The surface this nanobody covers is a short helix, with neighbouring strands and loops, on a single-stranded DNA-binding protein from Microbulbifer. All structures and binding outcomes here are computed, not measured.

Target sequence: MAHRRSRNKVFLMGRVTVDFESIVSRNTAIAFNVATTEIWTDRQSGSTQEKTETHRCIAYGNRAEYLIKYGCKGSLIDLEGKLQHRMRTDQHGKDHITAEIVIRDVQIIDDWKSESGYMNSTC

Starting nanobody: QVQLQESGGGLVQPGGSLRLSCAASGSSISRLVLGWYRQDPGKGRELVALIGRGGQVLYAGSVKGRFTISRDNAKNTVYLEMSSLKPEDTAVYYCNAELVKRGRPEADFWGQGTQVTVSS

This is the structural model for those sequences.
């Protein structure tokens, strides 16, 4: 008998676009967004095209501590996570389904161009 | 070299409030990662609250909504305002400061701790 038949992995590298938000949870937790940008050349027009998507992320425990300590809005991060959907109810009682990425591994990427004396312009 | 000295601990009844202070000397706290940790009997130190260099805060789930971390750079002091205290909050509370360079820890500094006891 096979032990499992599913895989749920997300890999992103992108910029943190909002301040980290400490959220109510049984565990230590933060929420934030990561922007990813795709760039290509349109074959018909020859012009450069760009699309940015924003991804909701949740980090728990040591990963939340790591991000609060060493990251901030504007940080470039490399992450692995799990895609999940959360039901939430808005202020009018309407239910919404929100996609989230729960962080399983994360690393802040050092911007070596930021050696101008303030270490990192975003932090 | 940063030296940290906690104060404000003591005995308080359940539901009560305390304000912990952590005075820093030797260097400015304005660019440090600052935090409060506590040590429960039989456990290692656990995180209570952090404030990052950019001012974003993180709380342990058990204290969210009851505790507030803040800093006053002019006084070189970190605070923990504790309200709605429970017996489970009884612990030695430690102030921590961490120097971060290029997104990496360089050094961290600890205070001696202050006892908080919540008992009826």
């Amino acid at each position: 008998m096979a032990h499992r038949r599913s895989r749920n992995k997300v890999f992103l590298m992108g910029r943190v676009t909002v301040d980290f938000e400490s959220i109510v949870s049984r565990n230590t937790a933060i929420a934030f967004n990561v922007a990813t940008t795709e760039i290509w050349t349109d074959r018909q027009s020859g012009s450069t095209q760009e699309k940015t998507e924003t991804h909701r992320c949740i980090a728990y425990g040591n990963r939340a501590e790591y991000l609060i300590k060493y990251g901030c809005k504007g940080s470039l991060i490399d992450l692995e996570g799990k895609l999940q959907h959360r039901m939430r109810t808005d202020q009018h009682g309407k239910d919404h389904i929100t996609a989230e990425i729960v962080i399983r591994d994360v690393q802040i990427i050092d911007d070596w161009k930021s050696e101008s004396g303030y270490m990192n312009s975003t932090c | 070299q940063v030296q940290l000295q906690e104060s404000g601990g003591g005995l308080v009844q359940p539901g009560g409030s305390l304000r912990l202070s952590c005075a820093a000397s030797g260097s400015s706290i304005s660019r440090l990662v600052l935090g409060w940790y506590r040590q429960d009997p039989g456990k290692g130190r656990e995180l209570v609250a952090l404030i990052g260099r950019g001012g974003q805060v993180l709380y342990a789930g058990s204290v969210k909504g009851r505790f507030t971390i803040s800093r006053d750079n002019a006084k070189n002091t970190v605070y923990l305002e504790m309200s709605s205290l429970k017996p489970e909050d009884t612990a030695v509370y430690y102030c921590n400061a961490e120097l971060v360079k290029r997104g990496r820890p360089e050094a961290d500094f600890w205070g001696q701790g202050t006892q908080v006891t919540v008992s009826s």

Numbering runs sequentially along each chain, without an antibody scheme. At the start, the binder's CDR2 loop lies against Glu65, Ile68 and Lys69 of the target helix, while CDR3 meets Lys69 and Tyr70. Each trial alters the current lead, the best design so far, which is initially this starting nanobody.

## Trial 1: Positions 53 and 58

In CDR2, Arg53 rests on target Cys123, and Leu58 on target Thr28, Glu65 and Ile68. Do Arg53Gly and Leu58Asp leave binding unchanged?

No, predicted binding falls sharply, and the variant has no reliable docked position. Aspartate probably suffers beside the target's acidic Glu65 and nonpolar Ile68, though losing the arginine may also matter.

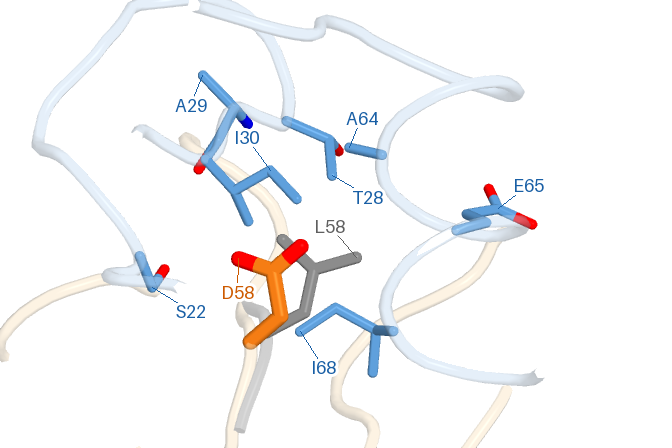
Leu58Asp, overlaid on the earlier pose near target Thr28, Glu65 and Ile68, with the old side chain gray, the new orange and target residues blue. The close-ups each come from a single predicted structure, whose polar contacts are dashed; only those that persist from model to model count as bonds in the text.

## Trial 2: Positions 58 and 102

Leu58Tyr enlarges that same helix-facing leucine, and Arg102Leu replaces a CDR3 arginine salt-bridged to target Glu115. In which direction, if any, does binding move?

Steeply downward, in the prediction. No dependable complex emerges, so either a poorly fitting ring or the lost charge pair could be responsible.

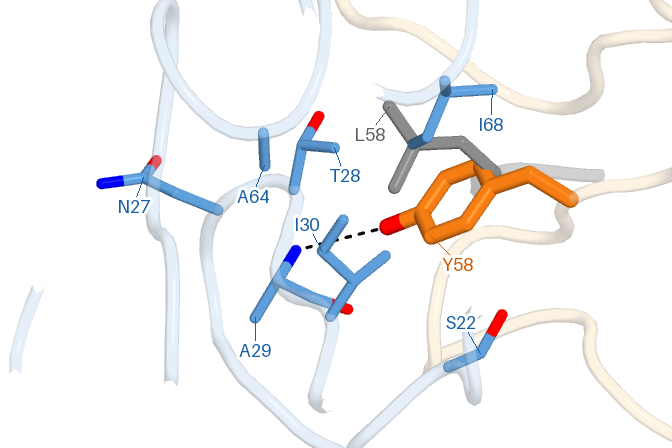
Leu58Tyr beside target Thr28, Ala64 and Ile68.

## Trial 3: Positions 31 and 102

Arg31 in CDR1 hydrogen-bonds to the backbone of target Cys123, while Arg102 pairs with target Glu115. Would Arg31Asp with Arg102Asn make the binder worse or better?

Neither: predicted binding is about the same, and the current lead stays. Asp31 finds no lasting partner, and Asn102 only grazes target Asp110 and Met119. Both arginine contacts seem dispensable, perhaps because water competes for them.

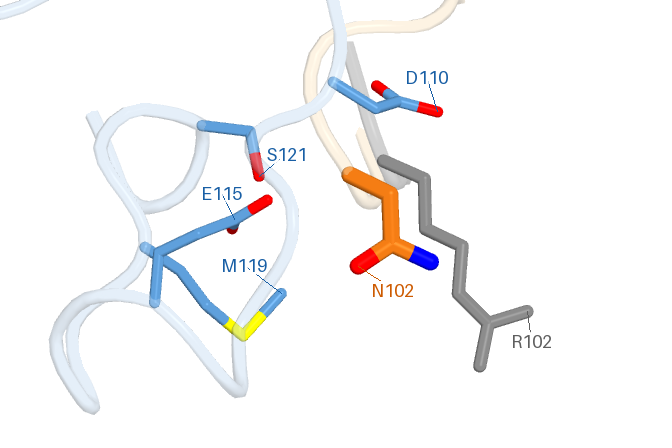
Arg102Asn near target Asp110, Glu115 and Met119.

## Trial 4: Positions 31, 58 and 102

Arg31Lys and Arg102Ser replace the partners of target Cys123 and Glu115, while Leu58Phe changes the leucine against the helix. Is binding unchanged?

No, modelled binding goes down. Lys31 holds no stable contact, and Ser102 just brushes target Asp110. Phe58 meets target Thr28, Gly61 and Glu65 but leaves Ile68. The binder shifts: its Tyr59 backbone bonds to target Thr28 and its Arg104 pairs with target Asp110, but its Glu98 stops packing against target Tyr70. The ring may force this less favorable seating.

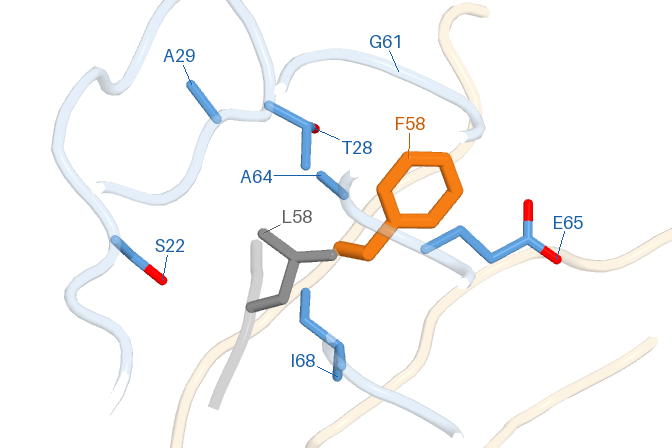
Leu58Phe among target Thr28, Gly61, Glu65 and Ile68.

## Trial 5: Positions 31, 100 and 102

Val100 in CDR3 leans on target Tyr70. Val100Ile enlarges it, while Arg31Val and Arg102Lys replace the arginines at target Cys123 and Glu115. Which way, if any, does binding go?

Downward: predicted binding deteriorates. Val31 is disengaged, Lys102 skims target Met119, and Ile100 still meets Tyr70. Since both arginines were replaceable in trial 3, the bulkier isoleucine is the suspect, although the contacts show no clear fault.

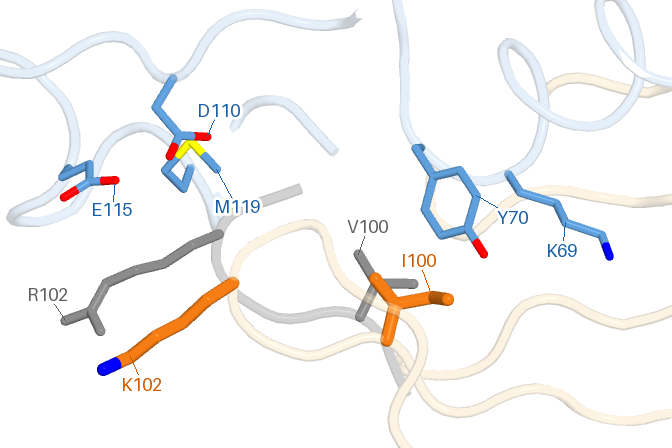
Arg102Lys and Val100Ile with target Tyr70, Glu115 and Met119.

## Trial 6: Positions 98 and 100

Glu98 in CDR3 forms a salt bridge with target Lys69 and a hydrogen bond with target Tyr70, against which both it and Val100 pack. Would Glu98Arg with Val100Gln make binding worse or better?

Much worse, by computation, with no credible binding arrangement. Arginine likely turns attraction to Lys69 into repulsion, while glutamine puts a polar group where valine covered the ring.

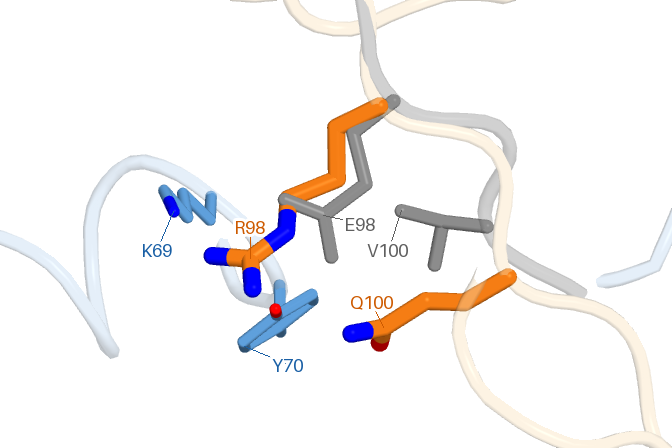
Val100Gln and Glu98Arg, overlaid on the earlier pose beside target Lys69 and Tyr70.

## Trial 7: Positions 50 and 98

Leu50 in CDR2 lies against target Lys69, the lysine that binder Glu98 pairs with. Do Leu50Trp and Glu98Gln leave binding unchanged?

No, expected binding drops steeply, and the binder cannot be placed with confidence. Glutamine lacks the charge for a salt bridge, and tryptophan may crowd the helix. Either could explain the loss.

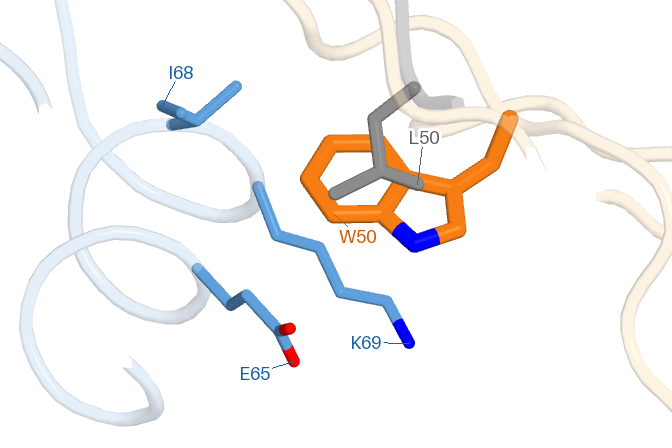
Leu50Trp beside target Glu65, Ile68 and Lys69.

## Trial 8: Positions 58 and 103

Leu58 nestles among target Thr28, Glu65 and Ile68, while Gly103 in CDR3 scarcely reaches target Tyr70. For Leu58Phe with Gly103Trp, what is the direction of any change?

Downward: predicted binding deteriorates greatly, leaving no trustworthy contacts to read. A ring at 58 again looks unwelcome, though tryptophan could also disturb CDR3.

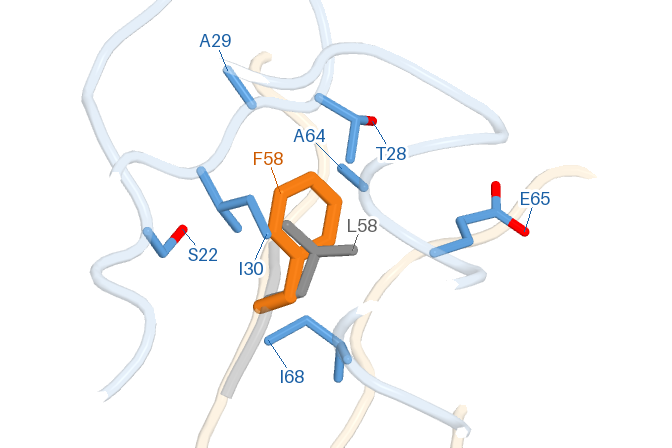
Leu58Phe, overlaid on the earlier pose near target Thr28, Glu65 and Ile68.

## Trial 9: Positions 31 and 102

Arg31Gly removes the side chain bonded to target Cys123, and Arg102Leu removes the charge facing target Glu115. Would the binder be worse or better?

Neither, as computed binding stays about level, and the current lead is kept. Neither new residue engages the target steadily. Because Leu102 is tolerated here, Leu58Tyr becomes the likelier cause of the drop in trial 2.

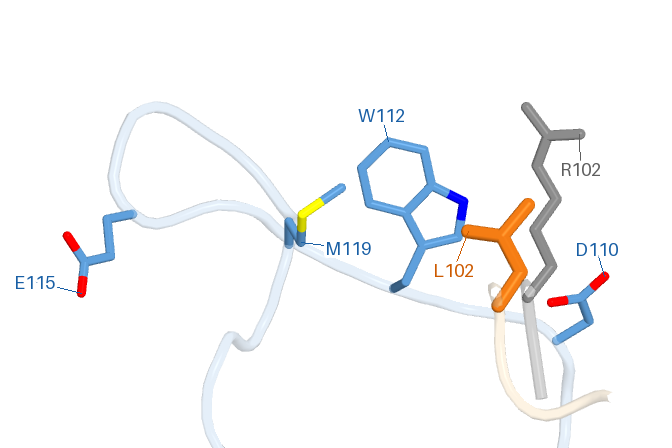
Arg102Leu near target Asp110, Trp112 and Glu115.

## Trial 10: Positions 100 and 102

Val100 touches target Tyr70, and Arg102 reaches target Glu115. Do Val100Leu and Arg102Met leave binding unchanged?

No, predicted binding goes down. Met102 makes no lasting contact. Leu100 still meets Tyr70, but binder Glu98 loses its packing there. Together with trial 5, this suggests that the space beside the ring suits valine better than larger side chains.

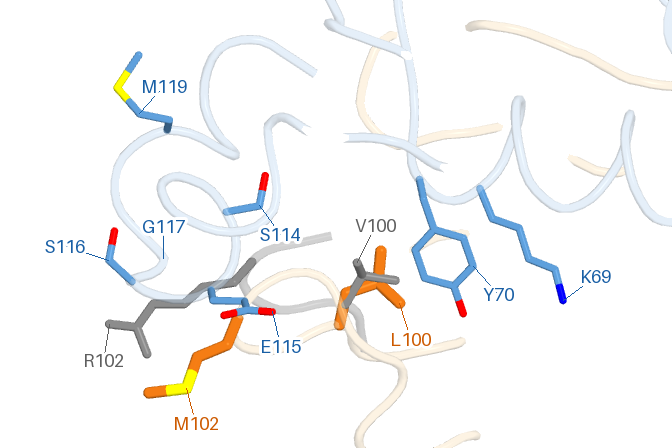
Arg102Met and Val100Leu with target Lys69, Tyr70 and Glu115.

## Trial 11: Positions 58 and 103

Leu58Phe replaces the leucine against target Thr28, Glu65 and Ile68, and Gly103Arg replaces the glycine skirting target Tyr70. Which way, if any, does binding move?

Far downward, in the prediction, with no convincing complex. Phe58 has now fared poorly with three different sets of companions, which suggests that its rigid ring fits less well than leucine's branched tip.

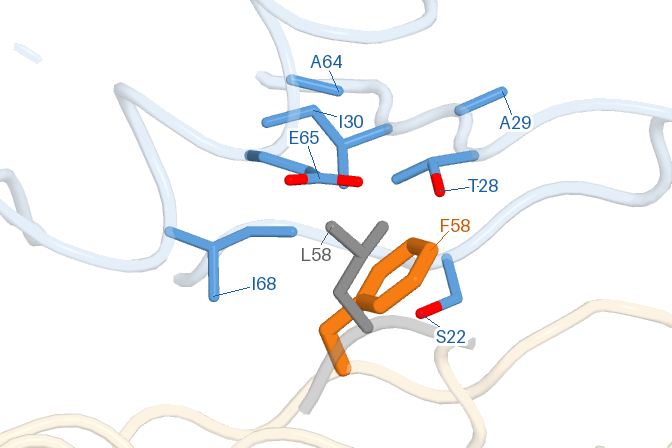
Leu58Phe near target Thr28, Ala64 and Ile68.

## Trial 12: Positions 52 and 103

Gly52 in CDR2 lightly touches target Ile68, as Gly103 does target Tyr70. Would Gly52Ser with Gly103His make binding worse or better?

Better, as modelled, and this variant becomes the current lead. His103 hydrogen-bonds to target Asp110 and the Tyr70 backbone, and rests on target Ile108. Ser52 still only brushes Ile68, but binder Arg53 and Gln56 gain hydrogen bonds to the backbones of target Cys123 and Phe20, respectively. Histidine's compact ring, with two hydrogen-bonding nitrogens, plausibly suits this mixed polar and nonpolar patch, although serine may contribute by settling CDR2.

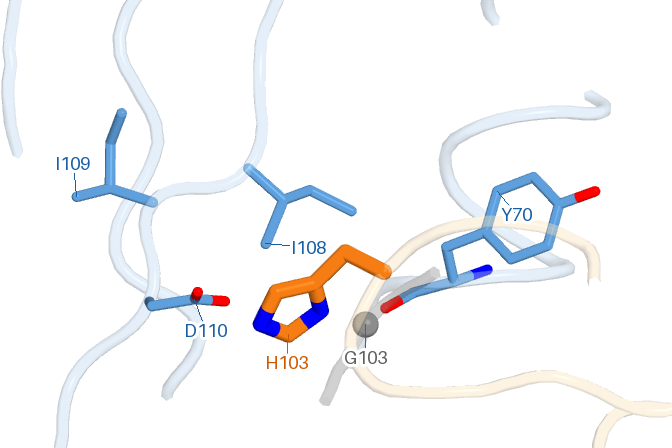
Gly103His beside target Tyr70, Ile108 and Asp110.

## Trial 13: Positions 54, 56 and 99

Binder Gln56 now lies against target Asp19 and Phe20, bonding to the latter's backbone. Gly54 in CDR2 and Leu99 in CDR3 have no regular target partners. Do Gly54Arg, Gln56Asp and Leu99Ile leave binding unchanged?

No, predicted binding goes up, and all three join the current lead. Arg54 forms a salt bridge with target Asp19 and lies along target Cys72 and Cys123, while binder Leu58 gains contact with target Ala29. Ile99 stays uninvolved. Asp56 still touches Phe20 but brings its negative charge close to Asp19, so the arginine's gains may be outweighing a penalty.

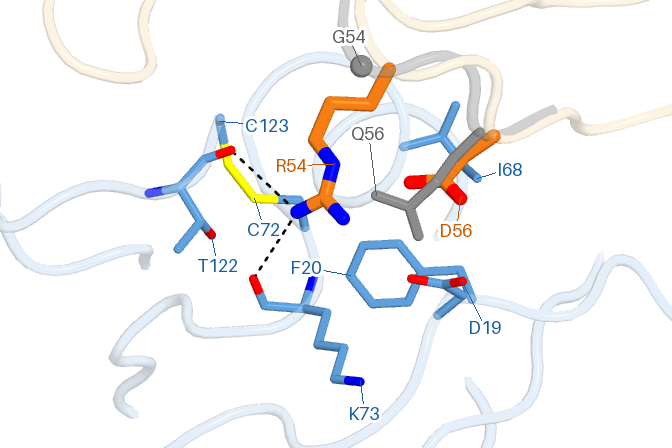
Gln56Asp and Gly54Arg among target Asp19, Phe20, Cys72 and Cys123.

## Trial 14: Positions 53, 101 and 102

In the current lead, Arg53 rests on target Cys123, Lys101 has no stable contact, and Arg102 only grazes target Asp110. For Arg53Trp, Lys101Trp and Arg102Phe, what is the direction of any change?

Downward: computed binding deteriorates. Trp53 keeps the Cys123 contact, Trp101 finds no partner, and Phe102 meets target Ser114 and Gly117. These contacts do not explain the decline, though trading three positive charges for large rings may suit these loops poorly.

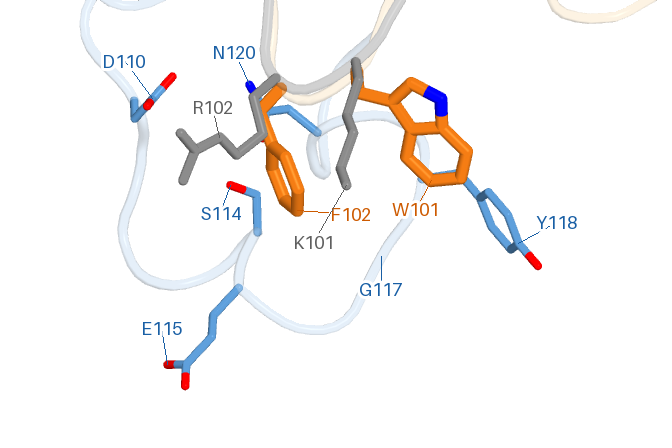
Arg102Phe and Lys101Trp near target Asp110, Ser114 and Gly117.

## Trial 15: Positions 57 and 102

Val57 in CDR2 makes glancing contact with target Ser22 and Ile68, as Arg102 does with target Asp110. Would Val57Leu with Arg102Asn make the binder worse or better?

Worse, in the prediction. Both new residues keep those faint contacts, and binder Tyr37 gains a hydrogen bond to target Glu65. However, binder Leu58 leaves target Ala29, and target Ser22 loses its contacts with the binder's Tyr59 backbone and Lys64. As Asn102 was tolerated earlier, the larger residue at 57 may be nudging this stretch out of place.

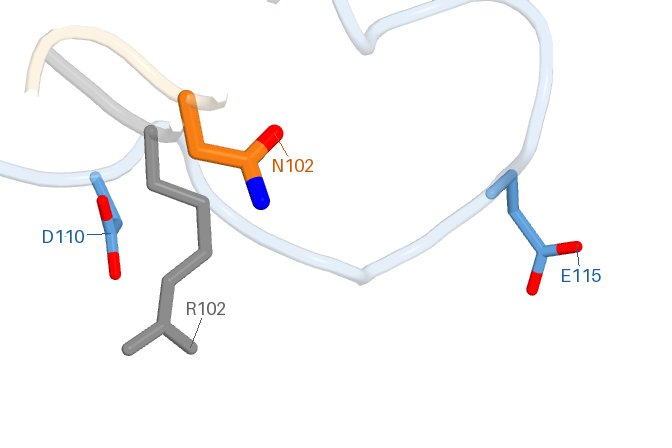
Arg102Asn near target Asp110 and Glu115.

## Trial 16: Positions 59 and 104

Tyr59 in CDR2 hydrogen-bonds through its backbone to target Ser22, and Arg104 in CDR3 hardly reaches target Tyr70. Do Tyr59Phe and Arg104Tyr leave binding unchanged?

Yes, predicted binding is roughly unchanged, and neither is adopted. Phe59 keeps the backbone bond, which needs no side-chain hydroxyl, and Tyr104 stays peripheral. Binder His103 moves a hydrogen bond from the backbone of target Tyr70 to that of Ile108 and adds packing against Tyr70 and Asp110, apparently an even exchange.

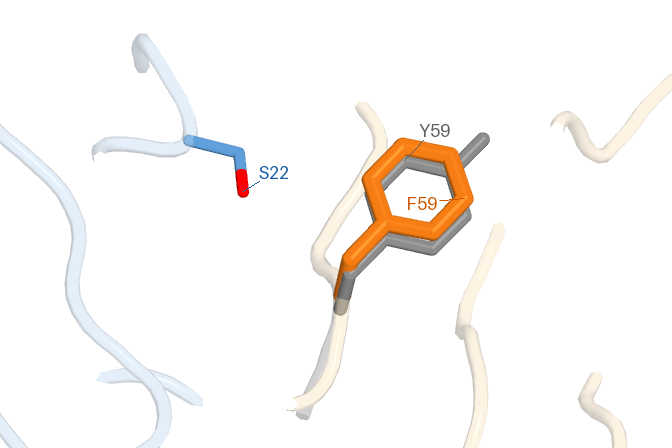
Tyr59Phe beside target Ser22.

## Trial 17: Positions 59 and 102

Tyr59Gly strips the side chain from the residue bonded to target Ser22, and Arg102Tyr replaces the arginine brushing target Asp110. In which direction, if any, does binding move?

Upward: predicted binding improves, making this the current lead. Gly59 keeps its backbone bond, and Tyr102 settles against target Met119. The binder's Gly61 backbone bonds to target Thr28, and His103 packs against target Asp110. Meanwhile, binder Leu58 leaves target Ala29, and binder Lys64 leaves target Ser22 and Ile23. Aromatic rings pair well with methionine, and glycine may let the backbone sit closer, but their contributions cannot be separated.

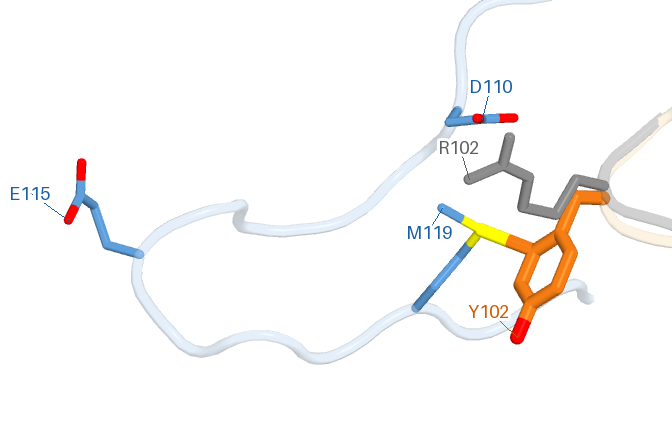
Arg102Tyr near target Asp110, Glu115 and Met119.

## What the predictions favor

The best design is that of trial 17, predicted to bind far better than the start, with a confidently modelled interface. It carries Gly52Ser, Gly54Arg, Gln56Asp, Tyr59Gly, Leu99Ile, Arg102Tyr and Gly103His.

Final sequence: QVQLQESGGGLVQPGGSLRLSCAASGSSISRLVLGWYRQDPGKGRELVALISRRGDVLGAGSVKGRFTISRDNAKNTVYLEMSSLKPEDTAVYYCNAEIVKYHRPEADFWGQGTQVTVSS

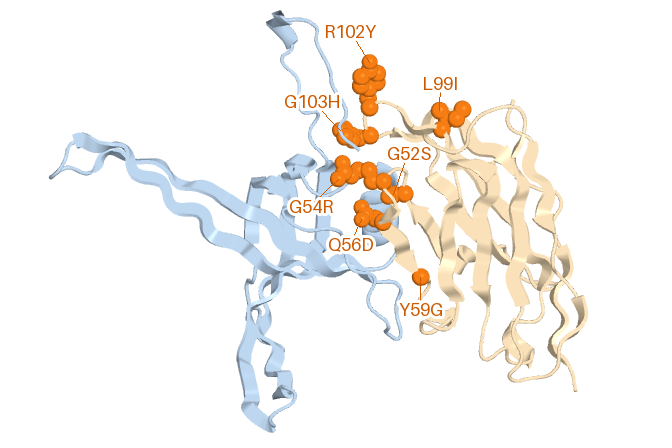
The whole final complex, with the target pale blue, the binder pale orange and side chains that differ from the start as orange spheres.

The predictions favor preserving a close fit around the target helix. On the binder, that means leucine at 58 against target Thr28, Ala64, Glu65 and Ile68, leucine at 50 along the helix, glutamate at 98 for target Lys69 and Tyr70, and a compact valine at 100 beside Tyr70. Binder Val33 and Pro105 add nonpolar cover but were never varied.

Around this core, they favor histidine at 103 for target Tyr70, Ile108 and Asp110, serine at 52 against target Ile68, tyrosine at 102 on target Met119, and glycine at 59, whose backbone reaches target Ser22. They also favor arginine at 54, which in the final model covers target Cys72 and Cys123 and bonds to the Thr122 backbone, without its earlier Asp19 salt bridge. These substitutions arrived in groups, so their individual value is inferred.

The starting arginine contacts at binder positions 31 and 102 appear expendable. The predictions argue against rings or negative charge at 58, losing the acid at 98 and, more tentatively, adding bulk at 50, 57 or 100.